Student: The target is bacterial 30S ribosomal protein S7: MVIGQVKEKAGQDPVGVLDKALKNIMPVLEVRPRRVGGATYQVPIEVRPDRRMSLGLRWLVDYARQRKDRRTMSDKLAAEILDASGGQGGAVKKREDTHKMAEANKAFAHYRW
The starting minibinder is: MSEPEELPEELEEIFTADPGNKILQALFLRQAVVVAKAGKVNLDREVDRYRERLREKGVELTDEFVEEAKRVGEEFLRS

Predicted structure:
């Protein structure tokens, strides 16, 4: 079902399309709150590899579900995977925003734990 | 947030409904490889677990599909 829809839309190897999508959605940086001296800071940290995959898959599902341009979850997931493989879509945007937040808070990097 | 949230249960439900779906098979294998190589679990045992789970549903993965998943999963860990 999902694999067939990706084949039709991409005209390519759907597993290769998935791998490109995953590379485009997995974050390498995020911020986490840390309390220091009675204040709370958003501290940029490197995402561990297993969490990178977890977040990427969560975002893929979440942003696929939010799509209104398809009817079924299978169609939504295929469309999101295809968009992500080309650097587009909600999951890629989430990765970009997550990285922008980490970069905006780089002054707090010395609070990493 | 000392512990990251787990995979969405919805993905498991979709996989259970369509165990022959190559995209979902690839997804779960890539996740398993990354978790095993990043964590403290034996990769071959985790892969064997997934293969057995699929066999119970009538799906057999090829050795080539599994070896590609290992290669790609290692690439994700380095990028």
């Amino acid at each position: 079902m999902v694999i067939g829809q990706v084949k039709e839309k991409a005209g390519q190897d759907p597993v290769g399309v998935l791998d490109k999508a995953l590379k485009n959605i997995m974050p390498v940086l995020e911020v986490r709150p840390r309390r220091v001296g009675g204040a709370t800071y958003q501290v940029p940290i490197e995402v561990r590899p297993d969490r990178r995959m977890s977040l990427g898959l969560r975002w893929l599902v979440d942003y696929a579900r939010q799509r209104k341009d398809r009817r079924t979850m299978s169609d939504k997931l295929a469309a999101e995977i295809l968009d992500a493989s080309g650097g587009q879509g909600g999951a890629v945007k989430k990765r970009e925003d997550t990285h922008k937040m980490a970069e905006a808070n780089k002054a707090f990097a010395h609070y990493r734990w | 947030m000392s512990e990251p949230e787990e995979l969405p249960e919805e993905l498991e439900e979709i996989f259970t409904a369509d165990p022959g779906n190559k995209i979902l098979q690839a997804l779960f294998l890539r996740q398993a490889v990354v978790v095993a190589k990043a964590g403290k679990v034996n990769l071959d045992r985790e892969v064997d677990r997934y293969r057995e789970r699929l066999r119970e549903k009538g799906v057999e993965l090829t050795d080539e599909f599994v070896e590609e998943a290992k290669r790609v999963g290692e690439e994700f860990l380095r990028s």
Every structure and every effect on binding here comes from computation, not experiment.

Do the binder swaps Leu7→Tyr and Phe65→Asn raise, lower or preserve binding?

Tutor: They lower predicted binding sharply. Leu7 lies against target Leu57 and Phe65 grazes target Val15, but the variant has no reliable placement, so neither swap can be singled out. The starting design remains our reference, the best so far.

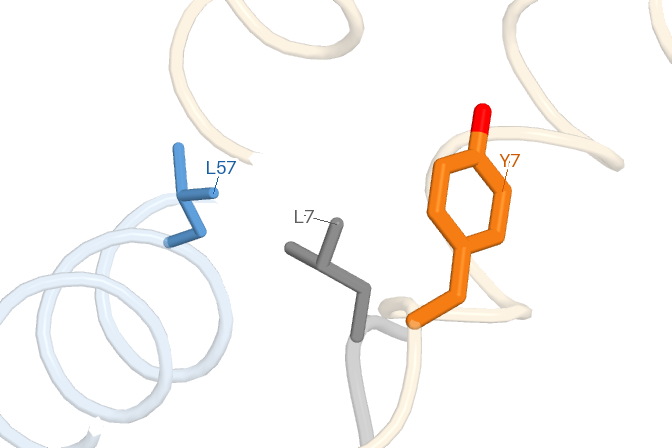
Leu7→Tyr beside target Leu57, with the old side chain gray, the new one orange and the target blue. Only one of the repeated predictions is pictured each time, with dashes for its possible hydrogen bonds; the description keeps to bonds found in a majority of the models.

Student: Tell me if Glu6→Asp with Phe65→Met compromises binding.

Tutor: Yes, severely, in the prediction. Glu6 has no lasting target contact and Phe65 very little, so the contacts don't explain why a credible pose disappears.

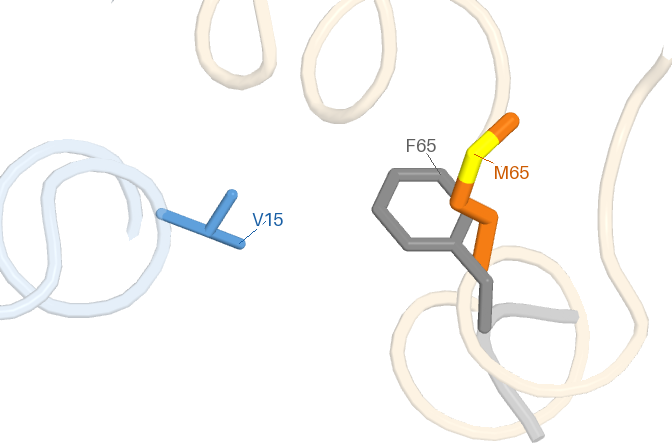
Phe65→Met near target Val15, overlaid on the reference pose.

Student: After Glu10→Asn, Leu27→Gln and Phe65→Tyr, does it bind more or less avidly?

Tutor: Far less avidly, the prediction suggests, with no dependable pose. In the reference, Glu10 forms a salt bridge with target Arg65 and Leu27 meets target Leu18. Removing the charge or making that greasy contact polar could each hurt.

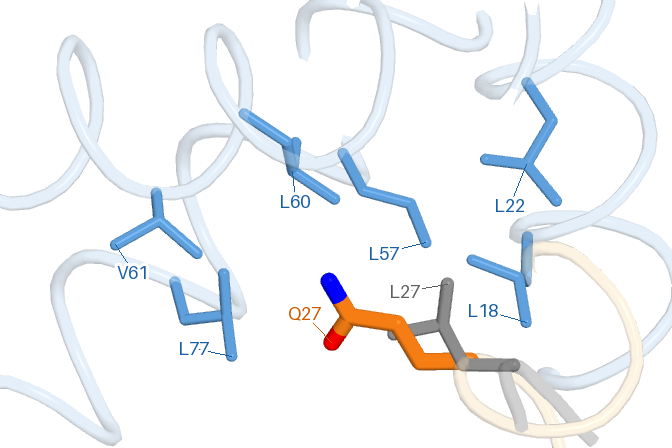
Leu27→Gln on the reference pose, near target Leu18, Leu22 and Leu57.

Student: Does the variant with Ile14→Leu, Asn21→Ser and Ile23→Ala gain or lose affinity?

Tutor: It loses much of its predicted affinity, and its placement is uncertain. Ile14 touches target Met73, while Ile23 nestles among target Ile3, Pro14 and Ile81. Alanine may underfill that patch, though the swaps aren't separated.

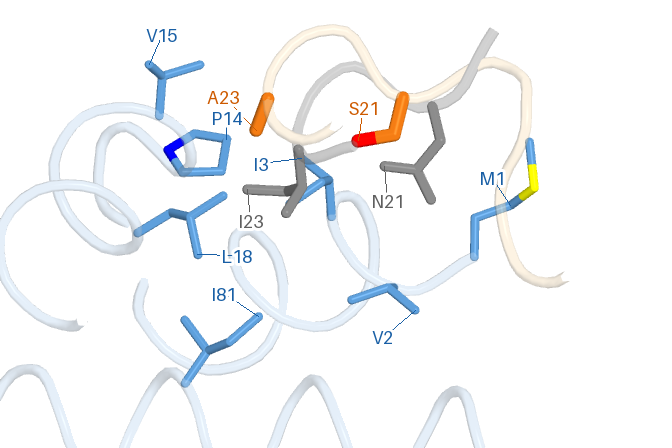
Ile23→Ala and Asn21→Ser, with target Ile3, Pro14 and Ile81.

Student: Is the version with Asp18→Trp and Val34→Lys a better binder than the reference?

Tutor: No, it's predicted to be far poorer, with no clear docking. Loop residue Asp18 has no steady partner, but Val34 rests on target Met53, where a charge may be unwelcome.

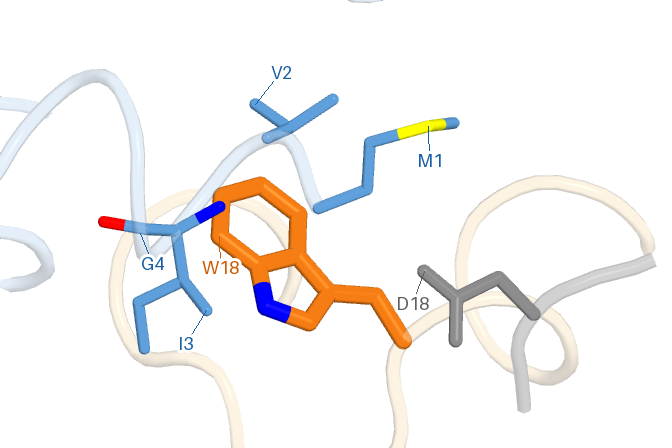
Asp18→Trp on the reference pose, with target Met1 through Gly4.

Student: What do Leu7→Lys, Glu10→Gln and Ile14→Lys do to binding?

Tutor: They greatly impair modelled binding, leaving no trustworthy pose. The original first-helix residues meet target Leu57, Arg65 and Met73, respectively. Adding two positive charges and removing a negative one probably suits this greasy, arginine-lined surface poorly.

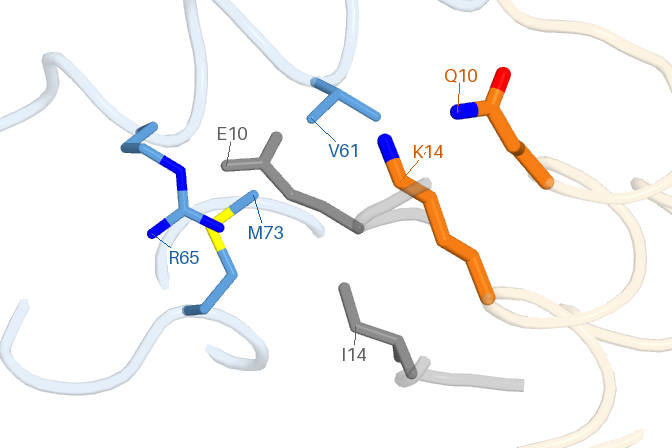
Ile14→Lys and Glu10→Gln, with target Val61, Arg65 and Met73.

Student: Do Met1→Pro and Val72→Leu raise, lower or preserve binding?

Tutor: They raise predicted binding greatly, and this becomes the reference. Position 1 has no steady contact either way. In the fourth helix, Val72 only brushes target Asp19, whereas Leu72 settles against target Val15, so its longer reach may help.

The binder also shifts. Pro8 and Glu10 gain contact with target Leu57, while the salt bridges from Glu5 and Glu10 to target Arg58 and Arg65 break.

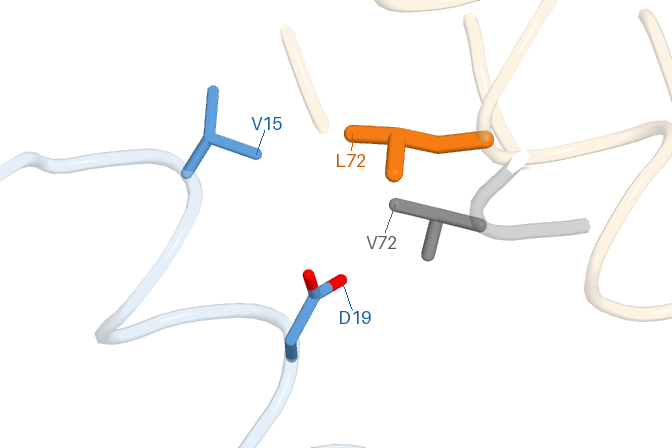
Val72→Leu beside target Val15 and Asp19.

Student: Does Leu11→Glu with Leu72→Gln compromise binding?

Tutor: Yes, predicted binding suffers badly. Leu11 sits against target Leu57, which Glu11 hardly reaches in the shifted pose. Gln72 still meets target Val15, but both swaps bring polar groups to hydrophobic partners, a plausible cost.

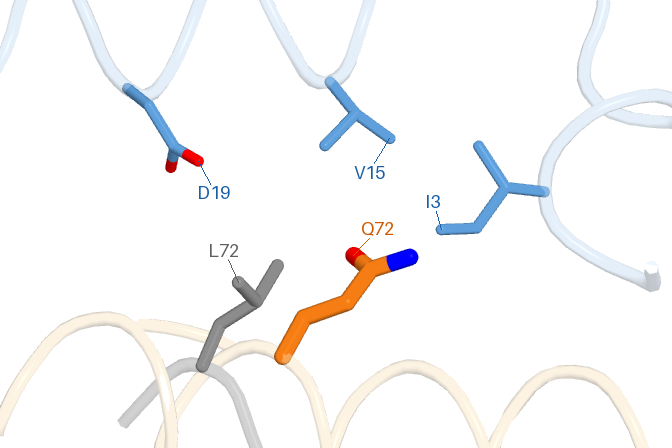
Leu72→Gln with target Ile3, Val15 and Asp19.

Student: After Leu27→His, Phe65→Leu and Phe76→Asp, is binding more or less avid?

Tutor: Much less avid, as modelled, with no settled pose. Phe65 has no steady contact in this reference, but Leu27 covers target Leu18 and Leu57, and Phe76 meets target Met26. Histidine and aspartate probably match those nonpolar partners poorly.

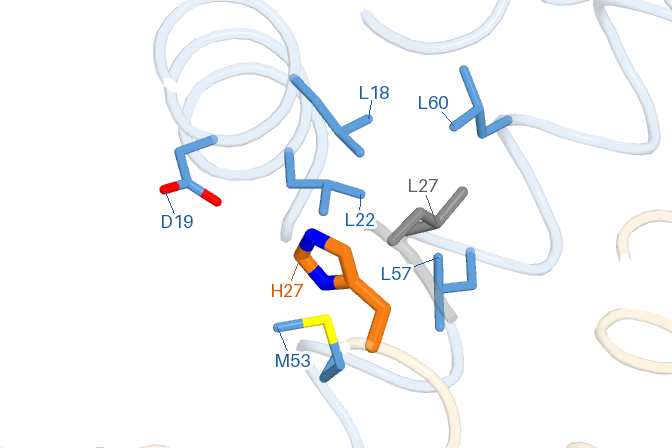
Leu27→His among target Leu18, Leu22, Met53 and Leu57.

Student: Does the Lys40→Tyr, Leu72→Ile variant gain or lose affinity?

Tutor: It loses predicted affinity heavily. The loop's salt bridge from Lys40 to target Asp50 vanishes, and the pose shifts. Ile72 leaves target Val15 and skims Asp19, as valine does. Branching near the backbone may fit poorly here, though the lost bridge could matter too.

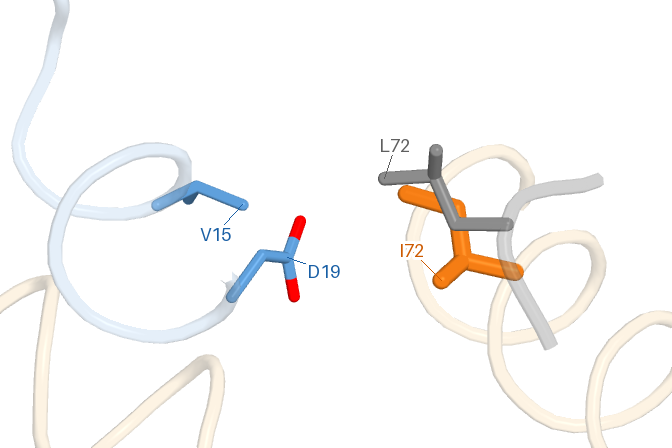
Leu72→Ile beside target Val15 and Asp19.

Student: Do Asp18→Phe, Ile23→Tyr and Lys40→Pro make a better binder?

Tutor: No, a much poorer one by prediction, with no convincing placement. The swaps remove the side chains that hydrogen-bond to target Ser74 and pair with Asp50. Tyrosine may also crowd Ile23's place among target Pro14, Leu18 and Ile81.

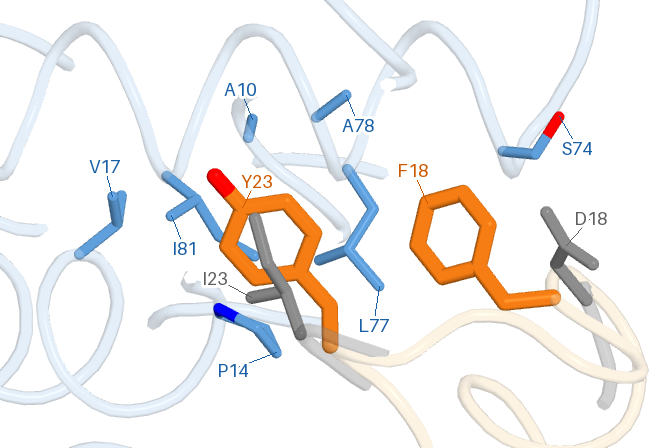
Ile23→Tyr and Asp18→Phe, with target Pro14, Ser74 and Ile81.

Student: Explain what Glu13→Gln and Asp18→Asn do to binding.

Tutor: They impair computed binding severely, and the pose becomes unreliable. Glu13 touches target Val61 and Met73 and pairs with Arg65, while Asp18 hydrogen-bonds to target Ser74. The amides keep roughly the same shapes, suggesting that charge matters at one or both sites.

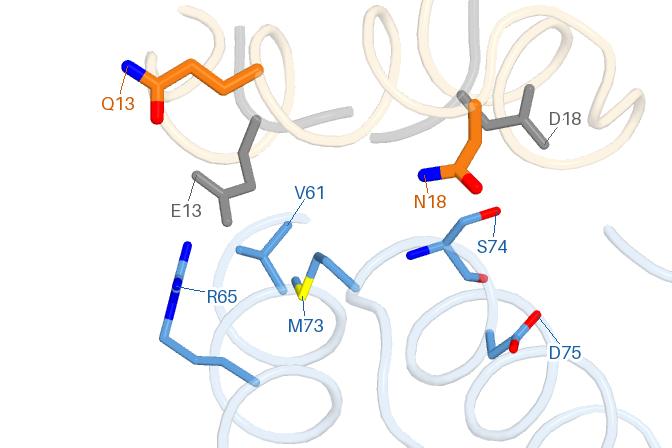
Glu13→Gln and Asp18→Asn on the reference pose, with target Arg65, Met73 and Ser74.

Student: Do Pro8→Met, Leu27→Ala and Tyr50→Phe raise, lower or preserve binding?

Tutor: They raise predicted binding greatly, and all three enter the reference. Met8 gives up proline's contact with target Leu57, Ala27 only grazes the target leucines that Leu27 covers, and position 50 has no steady contact either way.

The binder moves, however, bringing Leu7 against target Leu57, Arg58 and Val61. A smaller residue 27 or a first helix freed of Pro8 may permit that reseating, but no swap is isolated.

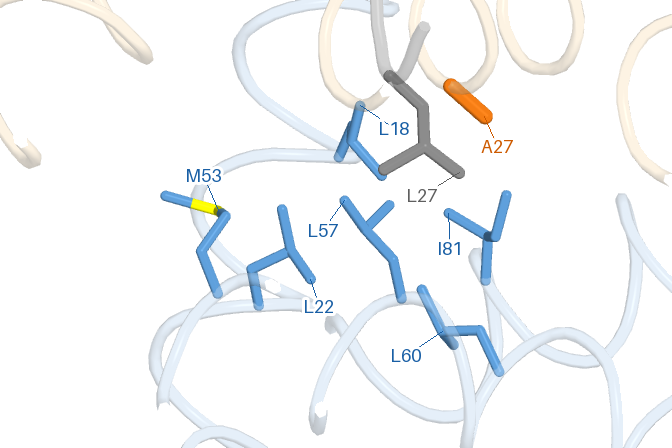
Leu27→Ala among target Leu18, Leu57 and Ile81.

Student: Tell me if Thr16→Glu with Phe65→Leu compromises binding.

Tutor: Yes, it's predicted to be plainly weaker. Position 16 has no steady partner before or after, and Leu65 keeps the contact Phe65 now makes with target Val15. The contacts leave this loss unexplained.

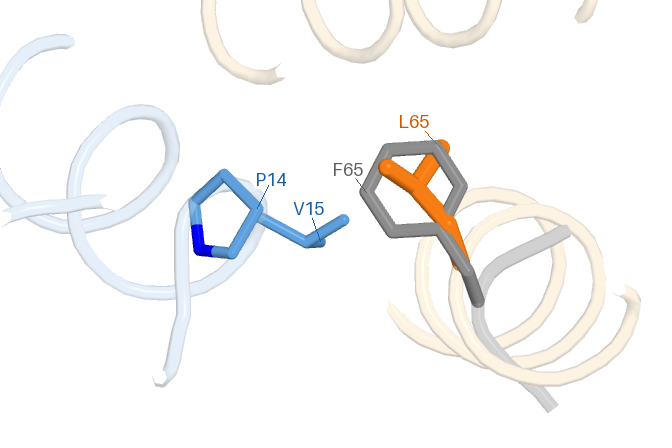
Phe65→Leu beside target Pro14 and Val15.

Student: After Glu6→Arg, Ala17→Ser and Thr62→Ser, does it bind more or less avidly?

Tutor: Apparently neither; predicted binding looks about the same, and the reference stays. Positions 6 and 62 make no lasting contact, and either residue at 17 just skims target Ser74. Ile14's backbone hydrogen bond to that serine goes without evident cost.

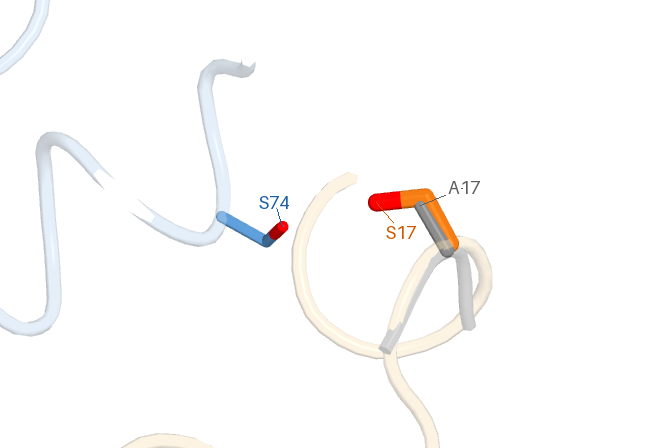
Ala17→Ser beside target Ser74.

Student: With Leu11→Tyr, Arg30→Phe and Phe65→Leu, is affinity gained or lost?

Tutor: Much predicted affinity is lost. Tyr11 keeps target Val61 and adds contacts, including a hydrogen bond to target Leu57's backbone. Phe30 retains arginine's hydrophobic partners but loses its salt bridge to target Asp19, and residue 65 moves from target Val15 to Pro14. The new rings may disturb the fit, though Phe65→Leu also appears in other weakened variants.

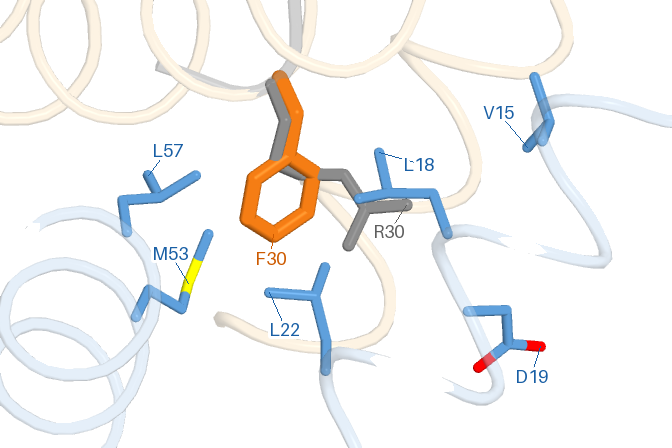
Arg30→Phe among target Leu18, Asp19, Leu22, Met53 and Leu57.

Student: Is the Glu6→Arg, Arg30→Val version a better binder?

Tutor: No, they're predicted to be on par, so the reference stands. Val30 keeps only target Met53, while Phe76 picks up target Asp19, Leu22 and Lys23, perhaps compensating. Losing Arg30's salt bridge therefore seems insufficient to explain the previous step.

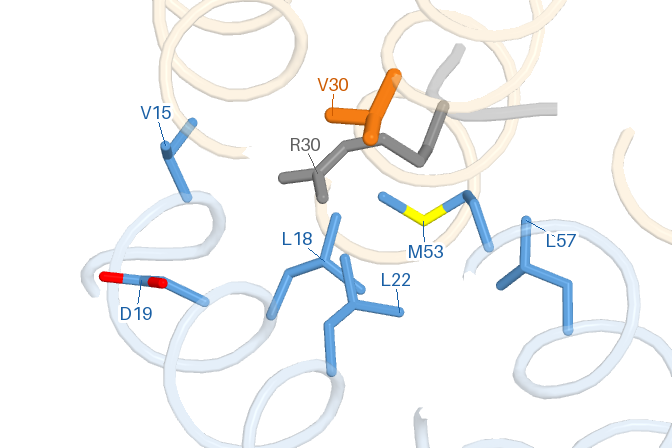
Arg30→Val with target Asp19, Leu22 and Met53.

Student: Which design is best overall?

Tutor: The one carrying Met1→Pro, Pro8→Met, Leu27→Ala, Tyr50→Phe and Val72→Leu, predicted to bind far better than the start, with a confidently modelled interface: PSEPEELMEELEEIFTADPGNKILQAAFLRQAVVVAKAGKVNLDREVDRFRERLREKGVELTDEFVEEAKRLGEEFLRS

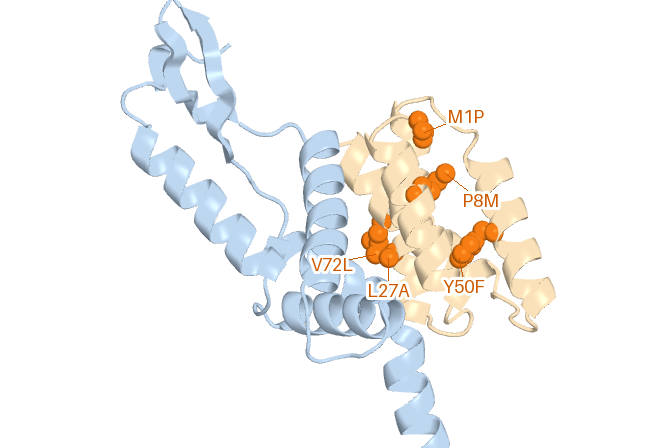
The final complex, with the target pale blue, the binder pale orange and side chains that differ from the start as orange spheres.

Student: What does this target want from a binder?

Tutor: The predictions favor a broad hydrophobic face. On the binder's first helix, Leu7, Leu11 and Ile14 cover target Leu57, Val61, Met73 and Leu77. On the second, Ile23 meets target Pro14 and Ile81, and Val34 meets target Met53, with a small alanine between them at 27. On the fourth, Phe65 and Leu72 share target Val15, and Phe76 reaches target Met26 and Met53.

They also favor acidic residues, such as binder Glu3 and Glu10, facing target Arg58 and Arg65, whereas Arg30's bridge to target Asp19 looks replaceable. They disfavor polar or charged replacements on the hydrophobic face, neutralizing binder Glu13 and Asp18 together, and possibly new aromatic rings at binder positions 11, 23 and 30. Since the swaps come in groups, each single-position preference remains an inference.